The target is RPABC1, a subunit of DNA-directed RNA polymerases I, II and III.

Target sequence: MDDEAETYKLWRIRKTVLQMCHDRGYLVSQDELDQSLEQFKGVFGDKPSEGKPARSQLIVMVAHNDDPTDTLIVQFPDNPKIGVDPIKGFFKKMQGDAKNARIPHSILVVQIGLTPAARELIGELQNKKFSFEVFLESELLINITEHHLVPKHVILTPEEKQELLNR

Starting nanobody, numbered sequentially: QVQLVETGGGLVQAGGSLRLSCAASGNTSNILLMGWFRQAPGKQRELVAAIQSTGFTTYADSVKGRFTISRDNTKGSVYLQMNSLKPEDTAVYYCAAFGFDDGGYLNQYWGRGTQVTVSS

Co-folded model of the target and the binder:
Amino acid sequence: MDDEAETYKLWRIRKTVLQMCHDRGYLVSQDELDQSLEQFKGVFGDKPSEGKPARSQLIVMVAHNDDPTDTLIVQFPDNPKIGVDPIKGFFKKMQGDAKNARIPHSILVVQIGLTPAARELIGELQNKKFSFEVFLESELLINITEHHLVPKHVILTPEEKQELLNR
Amino acid sequence: QVQLVETGGGLVQAGGSLRLSCAASGNTSNILLMGWFRQAPGKQRELVAAIQSTGFTTYADSVKGRFTISRDNTKGSVYLQMNSLKPEDTAVYYCAAFGFDDGGYLNQYWGRGTQVTVSS
Repeated sequence: MDDEAETYKLWRIRKTVLQMCHDRGYLVSQDELDQSLEQFKGVFGDKPSEGKPARSQLIVMVAHNDDPTDTLIVQFPDNPKIGVDPIKGFFKKMQGDAKNARIPHSILVVQIGLTPAARELIGELQNKKFSFEVFLESELLINITEHHLVPKHVILTPEEKQELLNR
Repeated sequence: QVQLVETGGGLVQAGGSLRLSCAASGNTSNILLMGWFRQAPGKQRELVAAIQSTGFTTYADSVKGRFTISRDNTKGSVYLQMNSLKPEDTAVYYCAAFGFDDGGYLNQYWGRGTQVTVSS
């Protein structure tokens, strides 16, 4: 995929994720929600093949409107396929301790997917006080297409998305 | 490997202003986001404001319009301008930095904190 197409894709995916965060009650600035492709290029670059942007630079941290201890971080790993060790590292860092803030919610946007072991681990680590969600880039692009079963502005949970795909 | 030092805290009357500064030293090349958290006695540490390396900012709802985070890329310093201070803003304010290591793990770096006290 050439740099122009990849830049457009990254802009659309980040925009979709920011809208999803906003829909969940996290404070996202209107400027970020309405960021144009040209503004995206100005901030992040238009040569992803050269690390402009590196995917890690697309990181987002937002606080919930009702509770600023309810922090959500969105990460875009550079590794195309994510294994067990990165997942363990992410969870460890999100739990916090005496010196670190707890980050109760994380969204990981992955290019190709997870290893089977990583998928199993994420399933075991989910709980009500802590969420770790993984989206494929392809899944996020679906929300901006004209699928009549998925409103353009609504982000599906993993369960809802799996149900739609099984139809 | 990254050290953060806060300055600028103190005692101020309600309606007043303070400017916090955070200096980062060490290997800062992988820092992607810096910000301010605060912790009042008996409460959990909460996000106040954050600034990405790209310049985008995030604010807690309770400080929006009153606080402004900024960064001096030349000096590597991050600032928090706090206007229209309220007694509810009384807390220890911590500078934080977030970045990825070579293994792709998110690291958190924290300063020792600076006390801000807002009297009525």

Every structure and binding effect described here is predicted by computation, not measured.

## Mutant 1

Problem. The starting nanobody is the first reference. Its Leu32 lies against target Ser56 and Gln57, Tyr59 grazes target Leu27, and Phe98 rests on target Met61. What does Leu32→Lys/Tyr59→Leu/Phe98→Val do?

Solution. It is predicted to bind far worse, with no reliable placement on the target. Lost hydrophobic packing may be responsible.

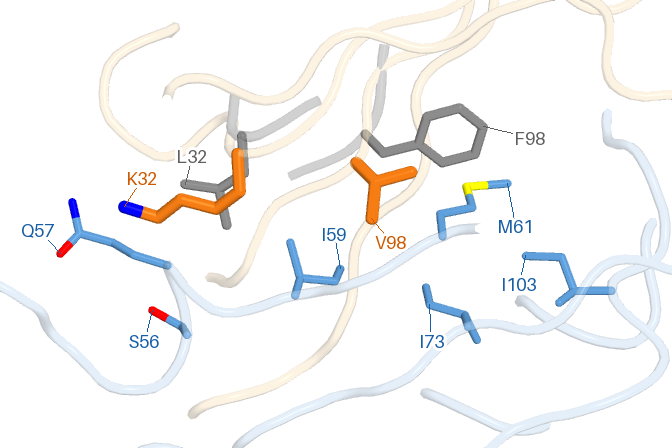
Leu32→Lys/Phe98→Val near target Ser56, Gln57 and Met61, with old side chains gray, new ones orange and target residues blue. The close-ups each come from a single predicted structure, whose polar contacts are dashed; a bond that most other predictions lack is treated as absent in the text.

## Mutant 2

Problem. Binder Phe56 contacts target Glu32, Gln35 and Val43, Gly104 brushes target Phe90, and Gln108 hydrogen-bonds to the backbone of target Lys93 and Ala101. How does Phe56→Pro/Gly104→Asp/Gln108→Ser fare?

Solution. It comes out ahead in the prediction and becomes the reference. Pro56 keeps target Glu32 and Val43, while Ser108 loses the hydrogen bonds. Asp104 bonds to the backbone of target Asp78 and Asn79, despite Asp78's like charge. Packing also grows elsewhere, so no single replacement earns the credit.

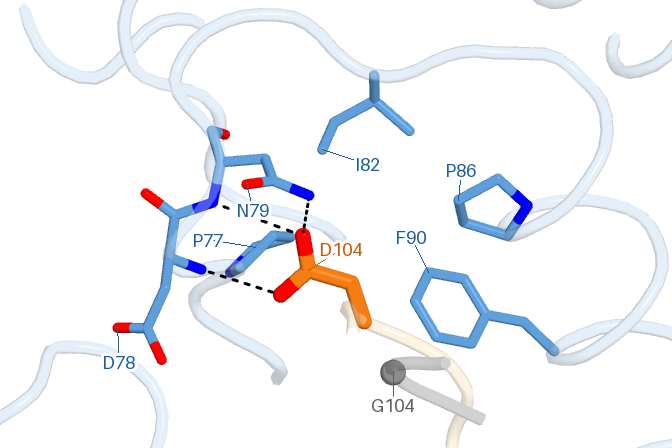
Gly104→Asp beside target Pro77, Asp78 and Asn79.

## Mutant 3

Problem. Binder Thr54 touches target Phe44, Asp104 bonds to the target's Asp78–Asn79 loop, and Leu106 meets target Phe90. What follows from Thr54→Val/Asp104→Trp/Leu106→Trp?

Solution. The mutant is a far poorer predicted binder. Trp104 loses the loop's hydrogen bonds, although Val54 adds target Val43 and Trp106 spreads across target Ile59, Ile73, Gln75, Phe90 and Lys93. The large rings may crowd the interface.

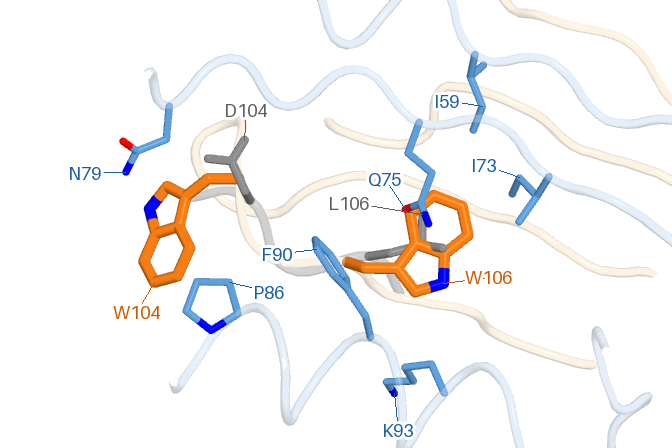
Asp104→Trp/Leu106→Trp among target Ile73, Asn79, Pro86 and Phe90.

## Mutant 4

Problem. Binder Gln52 hydrogen-bonds to the backbone of target Ile59. What does Gln52→Thr do alone?

Solution. Binding becomes much less likely, by the model, and no dependable complex emerges. Threonine is probably too short to keep that bond, and nothing in this background appears to compensate.

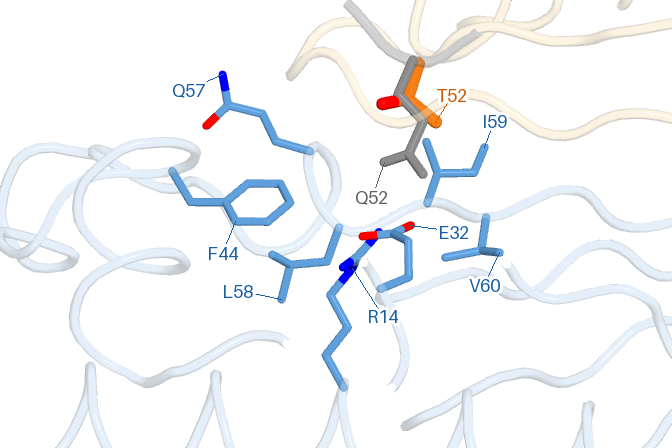
Gln52→Thr near target Ile59, drawn on the reference pose.

## Mutant 5

Problem. Binder Leu33 and Phe98 share target Met61 and touch target Ile59 and Ile103 respectively. Ser108 skims target Lys93 and Asn100. How does Leu33→Ile/Phe98→Val/Ser108→Pro compare?

Solution. It falls far behind in the prediction, and its position is uncertain. The β-branched side chains may fit this hydrophobic patch badly, or proline may distort the binder's CDR3 loop.

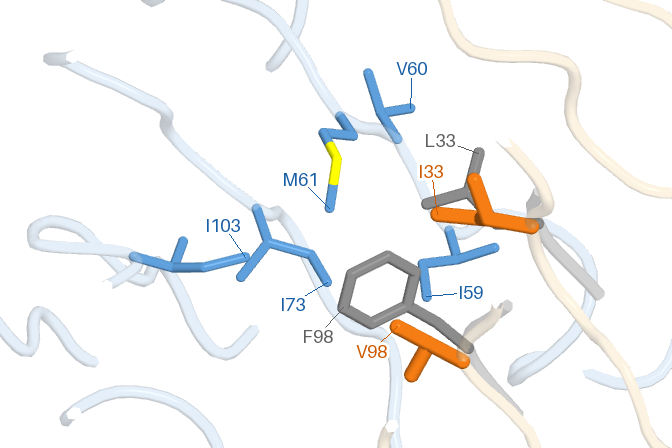
Leu33→Ile/Phe98→Val near target Ile59, Met61 and Ile103, drawn on the reference pose.

## Mutant 6

Problem. Binder Phe100 touches target Ser56, Ile59, Gln75 and Phe90. Asp104 bonds to the target's Asp78–Asn79 loop, and Tyr105 covers target Asp85 and Pro86. What about Phe100→His/Asp104→Val/Tyr105→Asn?

Solution. Predicted binding is worse. His100 and Asn105 make only glancing contact, and Val104 packs on target Asn79 and Pro86 without hydrogen bonds. Losing the tyrosine's cover is one plausible cause.

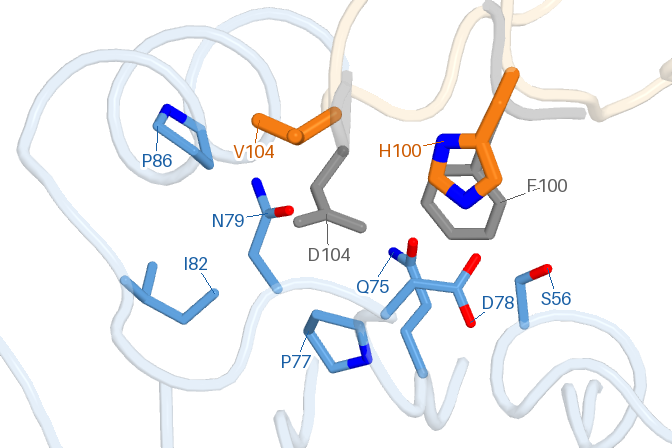
Phe100→His/Asp104→Val near target Ser56, Gln75, Asn79 and Pro86.

## Mutant 7

Problem. Binder Ala50 has no lasting target contact, Tyr59 grazes target Leu27, and Leu106 meets target Phe90. How does Ala50→Pro/Tyr59→Asp/Leu106→Arg fare?

Solution. The model finds it far less likely to bind and cannot place it reliably. Proline may disrupt a binder strand, and arginine probably suits Phe90's largely hydrophobic surroundings poorly.

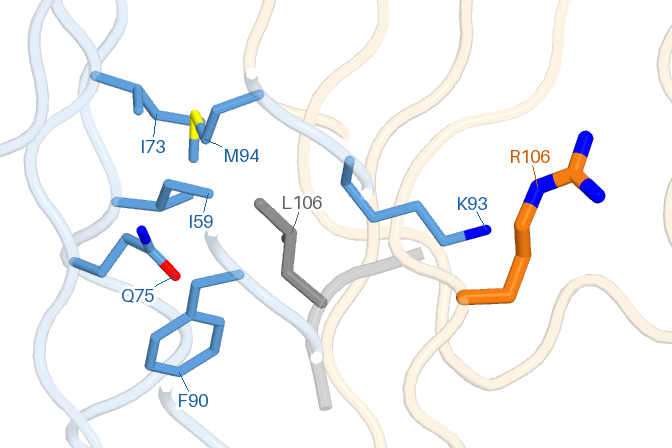
Leu106→Arg near target Ile73, Phe90 and Lys93, drawn on the reference pose.

## Mutant 8

Problem. Binder Ala50 is clear of the target, Asp104 bonds to its Asp78–Asn79 loop, and Tyr105 covers its Asp85 and Pro86. What does Ala50→Leu/Asp104→Asn/Tyr105→Pro do?

Solution. It is a poorer predicted binder. Leu50 reaches target Met61, but binder Leu47 loses target Met61 and Val62, and Gln52 loses its bond. Asn104 and Pro105 touch only target Pro86. These losses apparently outweigh new contacts from binder Leu106 and Asn107.

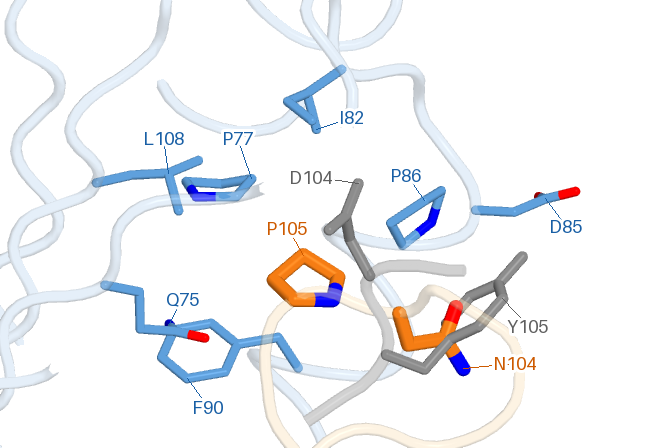
Asp104→Asn/Tyr105→Pro near target Asp85 and Pro86.

## Mutant 9

Problem. Binder Gln52 and Thr58 hydrogen-bond to the backbone of target Ile59 and Met61 respectively, while Asp102 makes no steady contact. What follows from Gln52→Thr/Thr58→Asn/Asp102→Ser?

Solution. This mutant is predicted to bind better and becomes the reference. Thr52 packs against target Ile59, and Asn58 hydrogen-bonds to target Glu32 and the Ser29 backbone. Binder Thr54 gains target Gln57, Asp104 loses its backbone bonds, and Ser102 stays clear. Since Gln52→Thr fared badly alone, its companions evidently compensate, perhaps through Asn58's new anchorage.

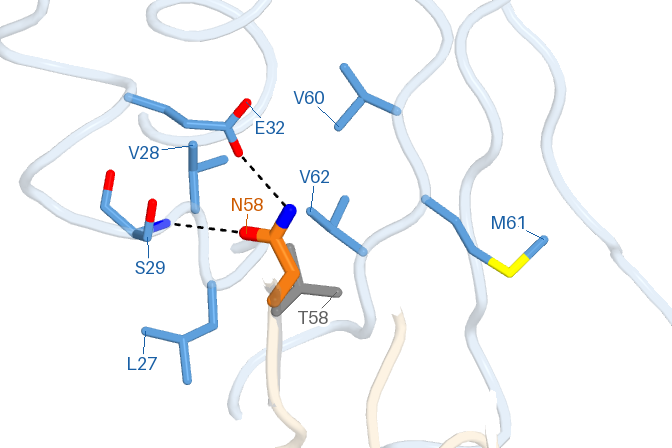
Thr58→Asn beside target Ser29, Glu32 and Val62.

## Mutant 10

Problem. Binder Tyr59 grazes target Leu27, while Asn107 and Ser108 skim target Lys93. How does Tyr59→Arg/Asn107→Pro/Ser108→Gly compare?

Solution. It comes out far behind in the prediction. Arg59 still grazes Leu27, but Pro107 and Gly108 leave the target. Binder Thr54, Pro56 and Asn58 also lose contacts, suggesting altered loop shapes.

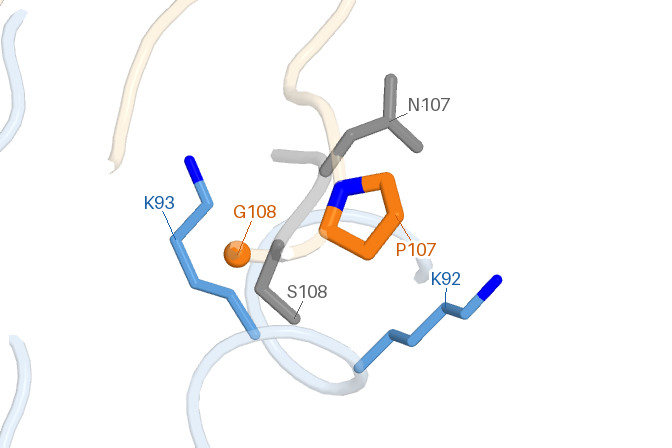
Asn107→Pro/Ser108→Gly near target Lys92 and Lys93.

## Mutant 11

Problem. Binder Tyr59 has only its faint contact with target Leu27. What does Tyr59→Ile do?

Solution. The mutant is less likely to bind, by the model. Ile59 keeps that contact and binder Asp104 regains its backbone bonds, but Thr54 loses target Gln57 and Asn58 loses target Ser29. The tyrosine may help hold the binder's CDR2 loop in place.

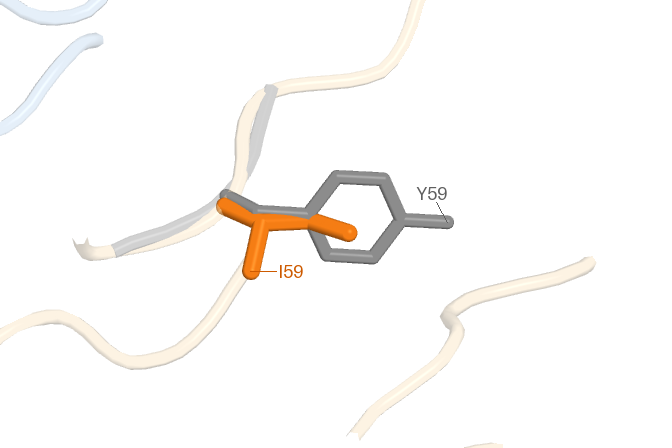
Tyr59→Ile, with no target residue near enough to draw.

## Mutant 12

Problem. Binder Pro56 touches target Glu32 and Val43, Tyr105 covers target Asp85, Pro86 and Gly89, and Leu106 meets target Gln75 and Phe90. What about Pro56→Asp/Tyr105→Arg/Leu106→Val?

Solution. It is predicted to bind much worse, with no trustworthy pose. Target Glu32 may repel Asp56, and the other replacements probably sacrifice packing.

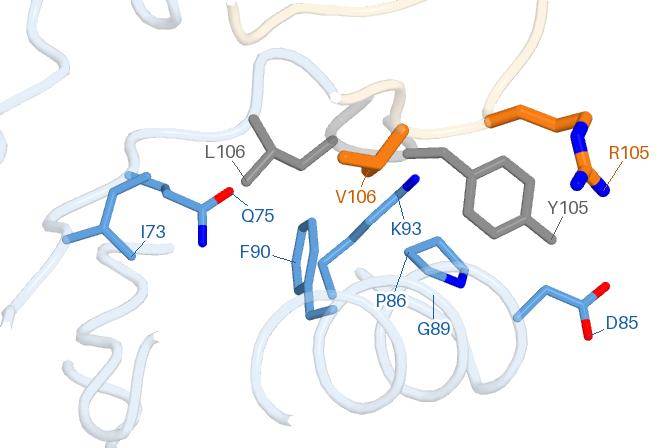
Tyr105→Arg/Leu106→Val near target Gln75, Pro86 and Phe90, drawn on the reference pose.

## Mutant 13

Problem. Binder Phe98 rests on target Met61 and Ile103, Gly103 brushes target Pro86, and Tyr105 covers target Asp85, Pro86 and Gly89. How does Phe98→Leu/Gly103→Ala/Tyr105→Asn fare?

Solution. The result is a much poorer predicted binder that the model cannot seat convincingly. Removing the aromatic rings is a likely cause, though losing glycine's flexibility could contribute.

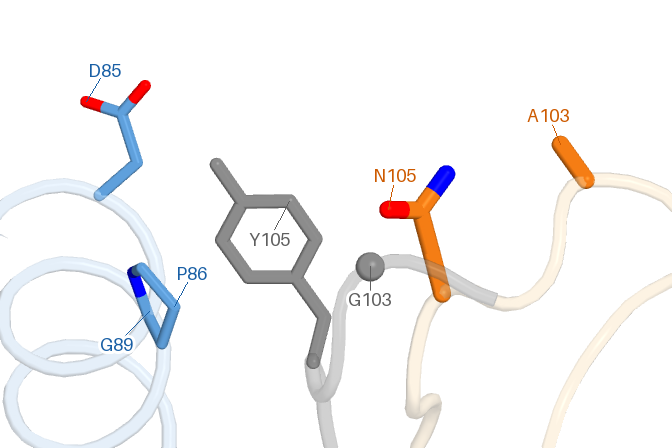
Gly103→Ala/Tyr105→Asn near target Asp85, Pro86 and Gly89, drawn on the reference pose.

## Mutant 14

Problem. Binder Ser108 skims target Lys93. What does Ser108→Tyr do?

Solution. Predicted binding is about the same, so the reference stands. Tyr108 packs against target Phe90, Lys93 and Ile103, and binder Gln44 reaches target Thr69. The contacts do not explain why this brings no gain.

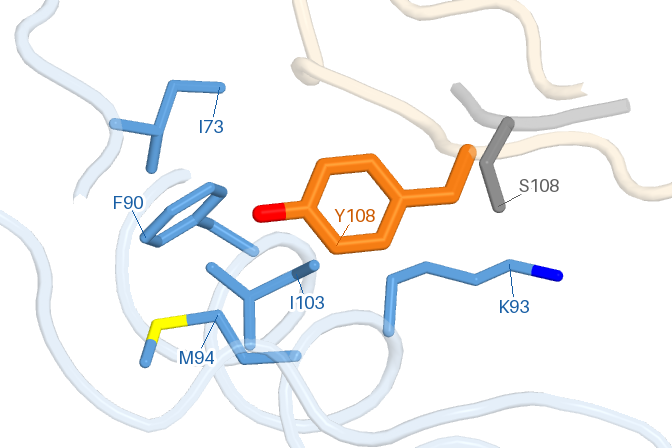
Ser108→Tyr beside target Phe90, Lys93 and Ile103.

## Mutant 15

Problem. Binder Asn107 lightly touches target Lys93. What follows from Asn107→Ser?

Solution. The mutant comes out level in the prediction and is not kept. Ser107 touches Lys93 just as lightly, so either small polar residue seems adequate. Binder Asp104 regains its backbone bonds without evident benefit.

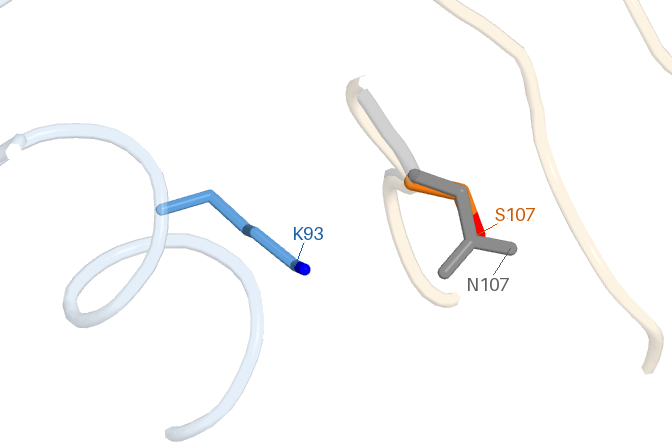
Asn107→Ser beside target Lys93.

## Mutant 16

Problem. Binder Leu33 lies against target Ile59 and Met61. How does Leu33→Phe compare?

Solution. By the model, it is far less likely to bind and has no convincing pose. Phenylalanine is also hydrophobic, so the site probably demands leucine's size and shape.

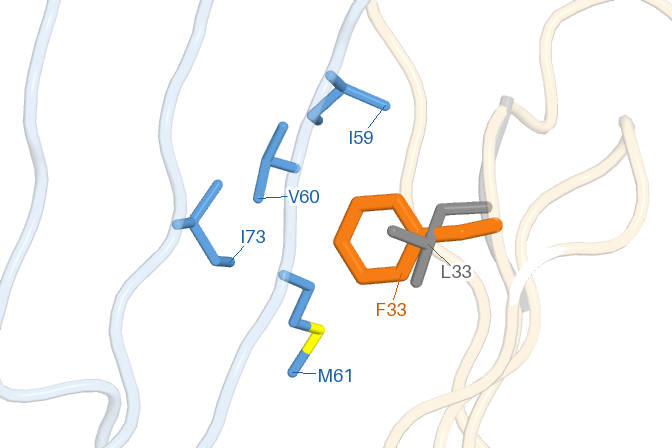
Leu33→Phe near target Ile59 and Met61, drawn on the reference pose.

## Mutant 17

Problem. Binder Phe100 touches target Ser56, Gln75 and Phe90. What does Phe100→Asn do?

Solution. It is a better predicted binder and becomes the reference. Asn100 merely brushes target Ser56, while binder Tyr105 gains target Phe90. Removing the ring may let CDR3 settle more favorably.

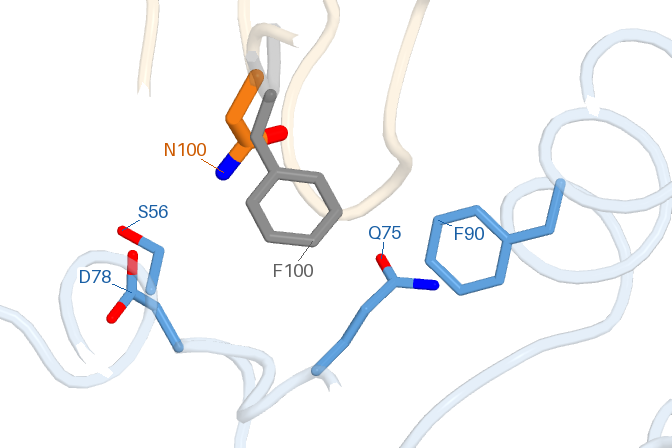
Phe100→Asn near target Ser56, Gln75 and Phe90.

## What the predictions favor

Mutant 17 is the best design, with a confidently modelled interface and far better predicted binding than the start. It carries Gln52→Thr/Phe56→Pro/Thr58→Asn/Phe100→Asn/Asp102→Ser/Gly104→Asp/Gln108→Ser.

Final sequence: QVQLVETGGGLVQAGGSLRLSCAASGNTSNILLMGWFRQAPGKQRELVAAITSTGPTNYADSVKGRFTISRDNTKGSVYLQMNSLKPEDTAVYYCAAFGNDSGDYLNSYWGRGTQVTVSS

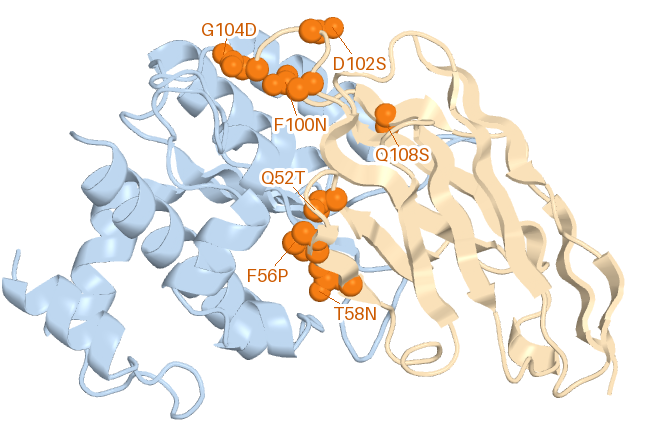
The final complex, with the target pale blue, the binder pale orange and side chains that differ from the start as orange spheres.

The predictions favor closely fitted hydrophobic side chains on the target's Ile59–Met61 strand, particularly binder Leu33 and Phe98, supported by framework Phe37 and Leu47. The target helix bearing Pro86 and Phe90 suits an aromatic at binder 105 and a leucine at 106. Replacements at 98, 105 and 106 always fared worse, but were tested only in combination.

In CDR2, the predictions favor compact Pro56 and hydrogen-bonding Asn58 beside target Glu32, with Tyr59 retained and Thr52 accepted only alongside other replacements. In CDR3, they prefer asparagine to phenylalanine at 100, accommodate Asp104 beside target Asn79, and tolerate some variation at 107 and 108.

They argue against extra bulk at binder 33 and, less certainly, against tryptophan at 104 or 106 and charge at 56 or 106. Added contacts alone do not ensure better predicted binding.